# Fitting a nanobody to a charged site on threonylcarbamoyl-AMP synthase

Lysines and arginines are costly to bury unless a partner replaces the water they lose. This site on threonylcarbamoyl-AMP synthase from Stenotrophomonas maltophilia sets several of them beside exposed backbone and a hydrophobic patch, so a binder faces very different chemistries within a short distance. All structures and binding effects described here are computed predictions, not measurements.

Target sequence: MKELTLDSAVATLRAGGVIAYPTEAVWGLGCDPSHEAAVHMVLRLKQRPIEKGMILVAADLAQLEGWVRLQALPDARQRAVLASWPGANTWILPAGPRAQPWVTGEHSGIAVRISAHPLVAELCRAWGGPLVSTSANLAGEPPARRREELDPRLLRLLDGILDGETGGLAQPTPIRDALSGNVLRS

Starting nanobody: EVQLVESGGGVVQPGGSLRLSCAASGFTFSLYAMAWYRQAAGIERELIASIYRRGITEYVDSVKGRFTISRDNSENTMYLQMNSLRAEDTGLYYCARIEDDGGYYEYWGQGTLVTVSS

Modelled complex:
């Protein structure tokens, strides 16, 4: 298992690698969302059908440029989304032209958040864009809240770990559909 | 197609017990983590209990010690045993298949109503 610094994590992501890193509630897996082979590796690790789509995490709204069409929402919905960020709130937004099928799956929208978690934000800033974010666990197994809970079988398949602490949120972030207003995860 | 059917809800007095069932079909039940959610009037659905494929369970504090989640993989059924019921436990109870992609919950049952009143 390779211990990453911020700089080596960025280099690993650029090479199409998959890394583990802490997030608001649980440890996450991340990769470059533009790197098709990397996203497929995450899908394979999670035994996740491509149709389900992926969540992206970013440090600021500028990093989501081209990935989402925020202006496709009514003004009040745009304000609600932006007021929740940075923060532990995931929104499904209309997908923009950078959002490829391996990220959107069968959906017309894409799930995104602007994270207030210091390490997540720092990683996204150093990376220079959004990252895939999904829980760091084998299919059907519990998510890891502490580093020692990460499954060694999973860790042997990763390209590295960026060490840190989860943010202490008791549950994964809520997910809301910004166009419909439907709550998908609370 | 994935189907989840809840049953076992009803009216019960405070301090009473109920056992909810979730019959699952259309997927390989034993490979998935499963959960119970509840929705009180005017409140968003909340996760109350989870059971993972190898039997590990998790509960929110408000039900810990009173509710027990279990599963029978041979019958494709998940259960929720609810003891020491309180008025605040009143609500619509849903079973869900946990998706391993950061928590999208695309497969829900229709729910079963639990009413705790004197």
């Amino acid at each position: 298992m390779k211990e990453l610094t911020l700089d080596s994590a960025v280099a690993t992501l650029r090479a199409g690698g998959v890394i583990a890193y802490p997030t608001e509630a649980v440890w996450g897996l991340g990769c470059d969302p533009s790197h098709e082979a990397a996203v497929h590796m995450v899908l394979r690790l999670k035994q996740r059908p491509i149709e389900k789509g992926m969540i992206l995490v970013a440090a600021d709204l500028a990093q989501l440029e081209g990935w989402v069409r925020l202006q496709a929402l009514p003004d009040a919905r745009q304000r609600a989304v932006l007021a929740s960020w940075p923060g532990a709130n995931t929104w499904i937004l209309p997908a923009g032209p950078r959002a490829q099928p391996w990220v959107t799956g069968e959906h017309s929208g894409i799930a995104v958040r602007i994270s207030a978690h210091p390490l997540v934000a720092e990683l996204c800033r150093a990376w220079g864009g959004p990252l895939v974010s999904t829980s760091a666990n084998l299919a059907g197994e519990p998510p890891a809240r502490r580093r020692e809970e990460l499954d060694p079988r999973l860790l042997r398949l990763l390209d590295g770990i960026l060490d840190g602490e989860t943010g202490g949120l008791a549950q994964p972030t809520p997910i809301r559909d910004a166009l419909s207003g439907n709550v998908l995860r609370s | 197609e994935v189907q989840l059917v809840e049953s076992g809800g009803g009216v019960v007095q405070p301090g009473g017990s109920l056992r909810l069932s979730c019959a699952a079909s259309g997927f390989t039940f034993s490979l998935y983590a499963m959960a119970w959610y509840r929705q009180a009037a005017g409140i968003e659905r909340e996760l109350i209990a989870s059971i993972y494929r190898r039997g590990i369970t998790e509960y929110v504090d408000s039900v810990k010690g009173r509710f027990t989640i279990s599963r029978d993989n041979s019958e494709n059924t998940m259960y929720l045993q609810m003891n020491s019921l309180r008025a605040e436990d009143t609500g619509l109870y849903y079973c869900a298949r946990i998706e391993d992609d950061g928590g999208y919950y695309e497969y829900w049952g229709q729910g079963t109503l639990v009413t705790v009143s004197s």

Numbering is sequential along each chain, with no antibody scheme applied. At the start, the binder's CDR2 lies against target loop 139–143. In CDR3, E99 and E106 pair with target K52, D101 pairs with target R48, and Y104 rests on the hydrophobic patch. Each variant is made from, and compared with, the best design so far, called the template.

## 1. E99M/D101S

For E99M/D101S, the predicted direction of binding is downward. Both CDR3 carboxylates are removed, and neither methionine nor serine can reproduce their salt bridges to target K52 and R48. The variant has no reliable pose, so lost charge pairing is only a plausible explanation. The template stays.

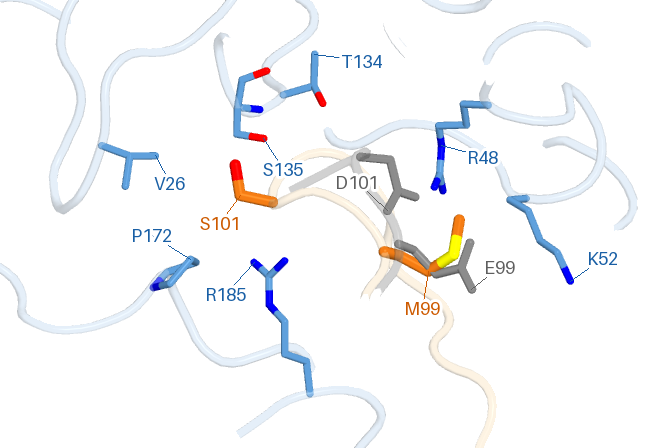
E99M/D101S near target R48, K52 and R185, with the old binder overlaid on the new pose, old side chains in gray, new ones in orange and target residues in blue. Each close-up shows one of several predicted models, with close polar atoms joined by dashes; the text goes by what most predictions agree on, which may be fewer bonds.

## 2. D100L/Y104G

All told, the D100L/Y104G variant is predicted to bind far more weakly, and it is dropped. In the template, D100 only grazes a polar region around target K46, R48 and N137, whereas Y104 lies against target I92, A111, I175 and L184. Removing that ring is an obvious suspect, but leucine may also suit its polar surroundings poorly. No dependable pose emerges to show what either does.

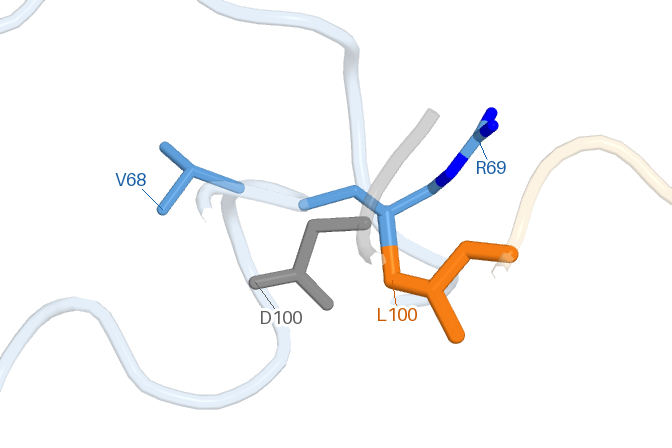
D100L with target V68 and R69, the old binder superimposed on the new pose.

## 3. D101W/G103I

The computed effect of D101W/G103I is strongly unfavorable, so the template is unchanged. Tryptophan forfeits the salt bridge to target R48, while isoleucine adds a branched side chain where glycine just brushed target I175 and R185. The binder can no longer be placed with confidence, perhaps because CDR3 cannot accommodate so much bulk.

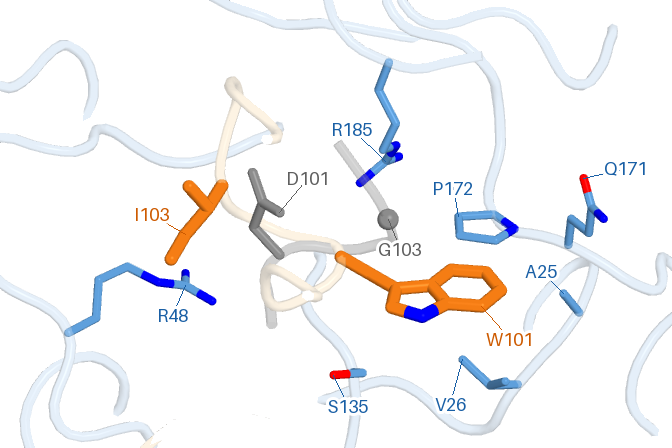
D101W/G103I near target R48, S135, P172 and R185, with the old binder overlaid on the new pose.

## 4. Y52H/E99Y/D100Y

If Y52H/E99Y/D100Y is applied, binding is expected to fall sharply. Histidine shrinks the CDR2 ring that covered target E141, P142 and P143, and the tyrosines displace two CDR3 acids, including a partner of target K52. Either change could be costly, and the pose is too uncertain to say more. None of the mutations is kept.

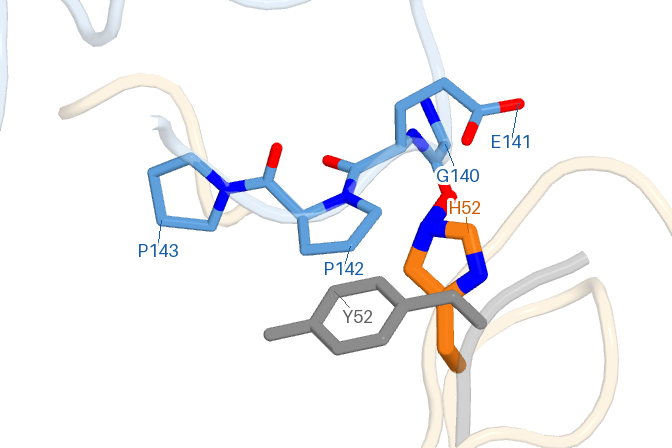
Y52H beside target G140, E141, P142 and P143.

## 5. L31D/A33G

Per the model, L31D/A33G probably leaves recognition of the target intact. Both CDR1 residues start at the fringe of target G140; D31 stays there, and G33 has no persistent contact. The pose shifts, giving binder D100 a salt bridge to target R48 but costing binder R53 its packing against target E141. These changes may offset each other, and the template stands.

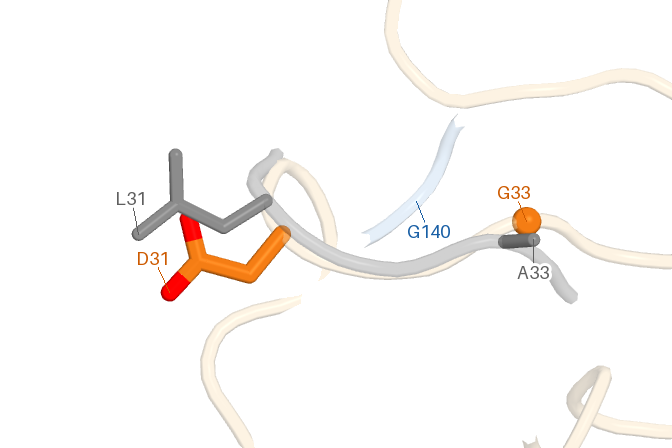
L31D/A33G beside target G140.

## 6. L31K/A33G/G102D

What L31K/A33G/G102D does to predicted binding is leave it about as it is. The CDR1 residues remain peripheral. In CDR3, glycine's backbone hydrogen bond to target R185 gives way to an aspartate that forms a salt bridge with that arginine, meets target I55 and T134, and hydrogen-bonds to the target's S135 backbone. The cost of desolvating the acid, or the lost packing of binder Y104 against target L184, may cancel the gain. The variant is not adopted.

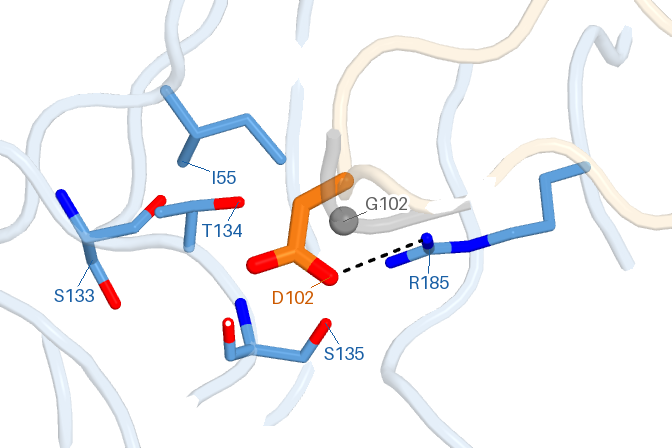
G102D among target I55, T134, S135 and R185.

## 7. R54N/G102Q/Y104F

For R54N/G102Q/Y104F, predicted binding moves slightly upward, and this becomes the template. Binder Q102 reaches target R48 and I55, hydrogen-bonding to T134 and to the backbone of I55 and S133, a task well suited to an amide. F104 keeps most of the tyrosine's hydrophobic contacts. In CDR2, N54 gives up a salt bridge to target E141 but avoids the repulsion from target R153. The small gain cannot be assigned to any one mutation.

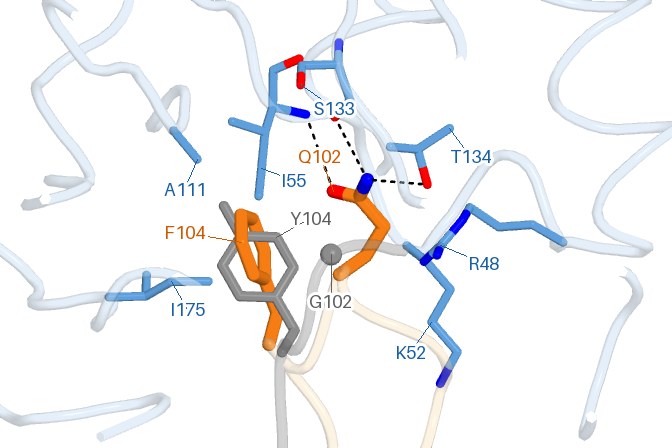
G102Q/Y104F among target R48, I55, A111, S133 and T134.

## 8. N54R/Q102A

All told, the N54R/Q102A variant binds about the same in the model. Binder R54 recovers both its attraction to target E141 and its unwelcome proximity to target R153. Alanine loses the glutamine's hydrogen bonds and only skims target P172 and R185, while binder D100 gains a backbone hydrogen bond to target K46. This looks like an even trade, and the template keeps N54 and Q102.

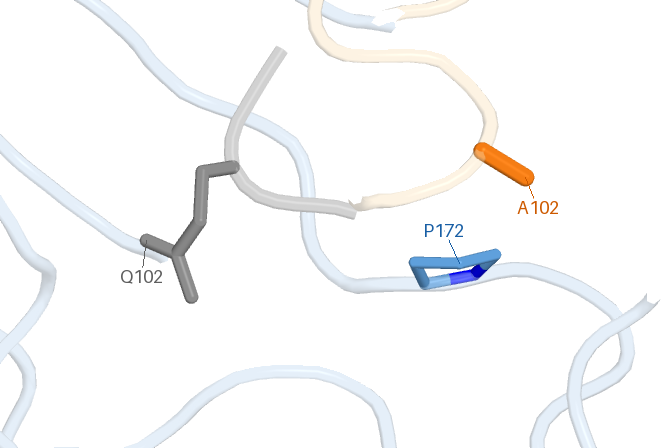
Q102A near target P172, with the old binder superimposed on the new pose.

## 9. G103P/E106D

The computed effect of G103P/E106D is favorable, and both mutations enter the template. Where glycine made only glancing contact with target L184 and R185, proline nestles against target G53, M54, I55 and A111. Its ring supplies nonpolar surface and may also stiffen CDR3.

Binder D106 forms a salt bridge to target K52, which the glutamate was no longer making, although binder E99 loses its own. Binder D100 also gains hydrogen bonds to target R48 and G140. The loop appears to reseat as a whole, and either mutation could be responsible.

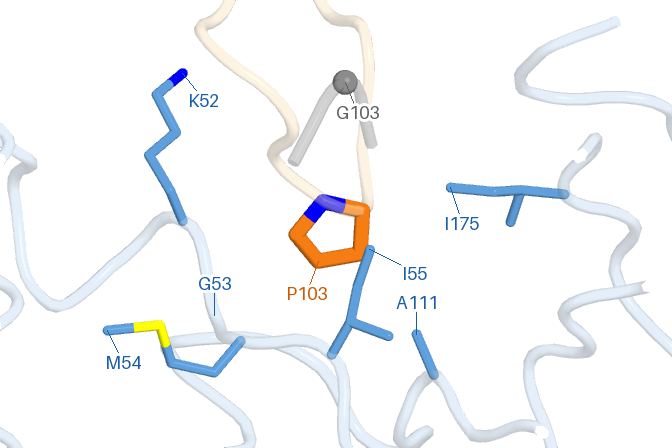
G103P against target G53, M54, I55 and A111, with the old binder overlaid on the new pose.

## 10. N54R/Q102A

If N54R/Q102A is applied to this template, binding is expected to go up, and the pair is carried forward. Binder Q102 has by now lost its hydrogen bonds and simply leans on target R48 and K52, which alanine also does. R54 restores the salt bridge to target E141, binder E99 regains target K52, and binder D100 hydrogen-bonds to target N137.

The same pair is neutral in variant 8. A reasonable reading is that G103P/E106D has left glutamine with little to contribute, so trimming it no longer offsets gains elsewhere.

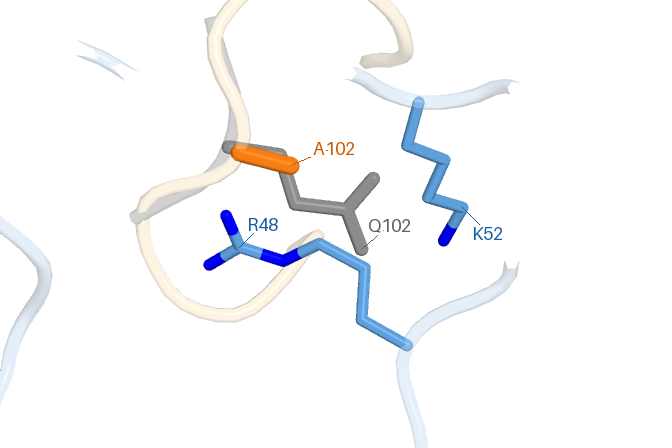
Q102A beside target R48 and K52.

## 11. L31D/I56T/F104Y

Per the model, L31D/I56T/F104Y probably leaves recognition unchanged, and the template is retained. D31 is again marginal, and T56 in CDR2 meets target P142 as isoleucine did. Binder Y104 keeps the ring against target I92 and H107, exchanging target G109 for L184. The main packing survives, which suggests that the ring matters more than its hydroxyl.

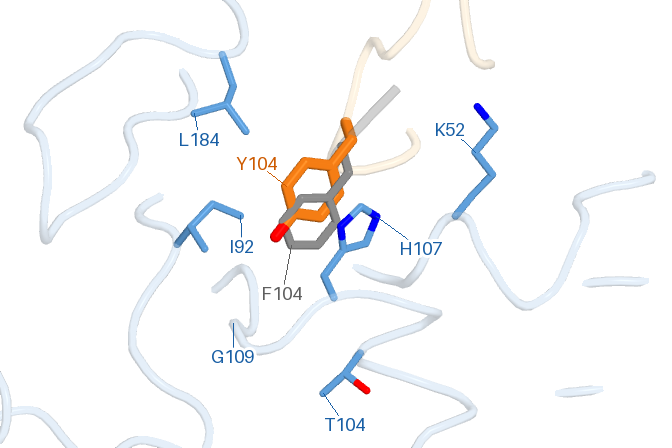
F104Y among target I92, H107, G109 and L184.

## 12. F104Q/Y105W

What F104Q/Y105W does to predicted binding is weaken it. Glutamine leaves the phenylalanine's seat on target I92, H107 and G109. Binder Y105 lay against target K52 and H107 and hydrogen-bonded to target E106, whereas tryptophan sits on target N182, V183 and L184. That new surface apparently fails to repay the loss of both aromatic placements, and the variant is discarded.

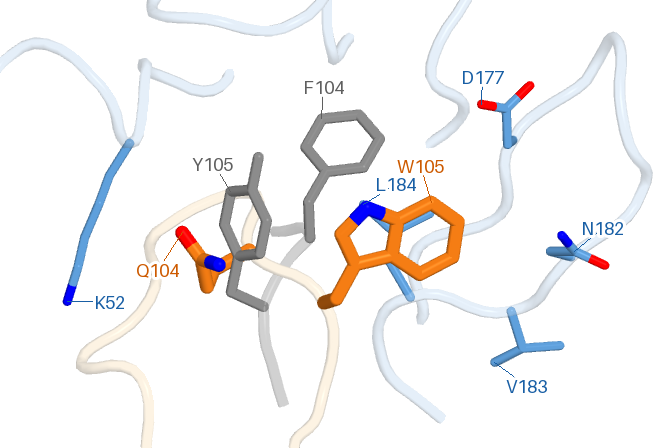
F104Q/Y105W near target K52, N182, V183 and L184, with the old binder superimposed on the new pose.

## 13. D101I/Y105H

For D101I/Y105H, predicted binding heads steeply downward, so neither mutation is kept. In this template, D101 forms a salt bridge with target R185 and a hydrogen bond to the target's S135 backbone. Isoleucine still fits and makes backbone hydrogen bonds, but it presses hydrocarbon against R185, plausibly leaving that charge uncompensated. H105 retains contact with target K52 but loses target H107 and E106, which may add to the penalty.

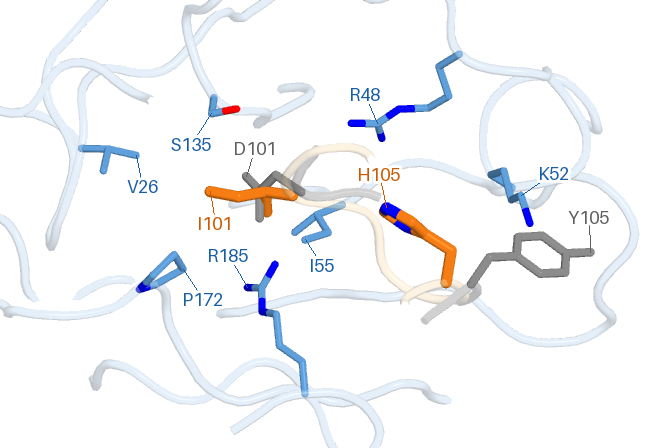
D101I/Y105H among target R48, K52, S135, P172 and R185.

## 14. A33G/F104G/D106E

All told, the A33G/F104G/D106E variant is predicted to bind more weakly, and the template holds. The glycines remove the methyl group against target G140 and the ring against target I92, H107 and G109. Neighboring binder Y105 also loses its hold on target K52 and E106, hinting that F104 helps position it. The longer glutamate reaches target L184 and R185, apparently without making up the difference.

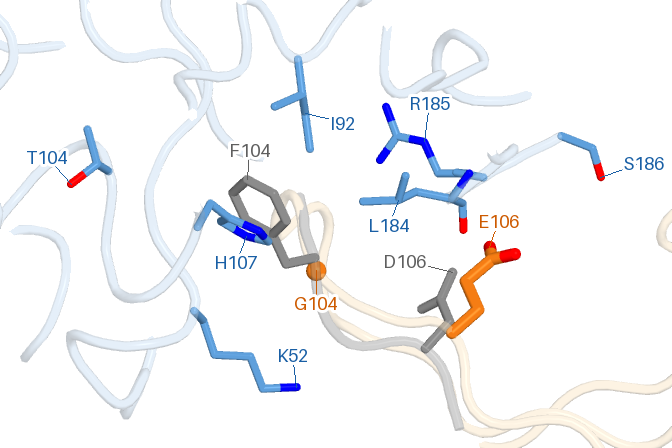
F104G/D106E near target I92, H107, L184 and R185.

## What this target wants

The best design is variant 10, which carries G102A/G103P/Y104F/E106D relative to the start. It is predicted to bind far better than the starting nanobody, with a confidently modelled interface.

Final sequence: EVQLVESGGGVVQPGGSLRLSCAASGFTFSLYAMAWYRQAAGIERELIASIYRRGITEYVDSVKGRFTISRDNSENTMYLQMNSLRAEDTGLYYCARIEDDAPFYDYWGQGTLVTVSS

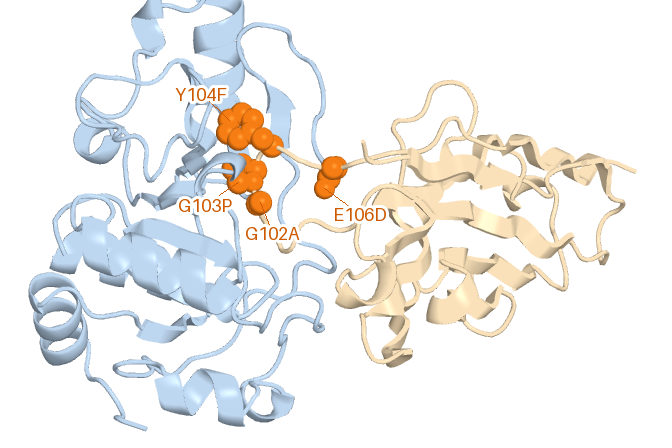
The final complex, with the target in pale blue, the binder in pale orange and the side chains that differ from the start as orange spheres.

The predictions favor a CDR3 with an acidic stretch followed by compact and then aromatic residues. E99 pairs with target K52, D100 hydrogen-bonds to target R48, N137 and G140, and D101 pairs with target R185. A small A102 suffices alongside P103, which fits against target G53–I55 and A111. The proline's benefit is never separated from that of D106, although the aspartate ends up at the edge of the interface. Phenylalanine or tyrosine at binder position 104 covers target I92 and H107, and Y105 adds packing and a hydrogen bond.

CDR2 supports this arrangement, with Y52 and R53 along target loop 140–143, R54 paired with target E141, and E58 with target R145. Binder position 31 appears to tolerate either charge, and position 56 a threonine.

The predictions argue against replacing the acids at binder positions 99–101 with neutral or bulky residues, removing the ring at 104, or exchanging Y105 for histidine or tryptophan. Every variant that does so fares worse, though always with more than one mutation, so the overall pattern is firmer than the verdict on any single residue.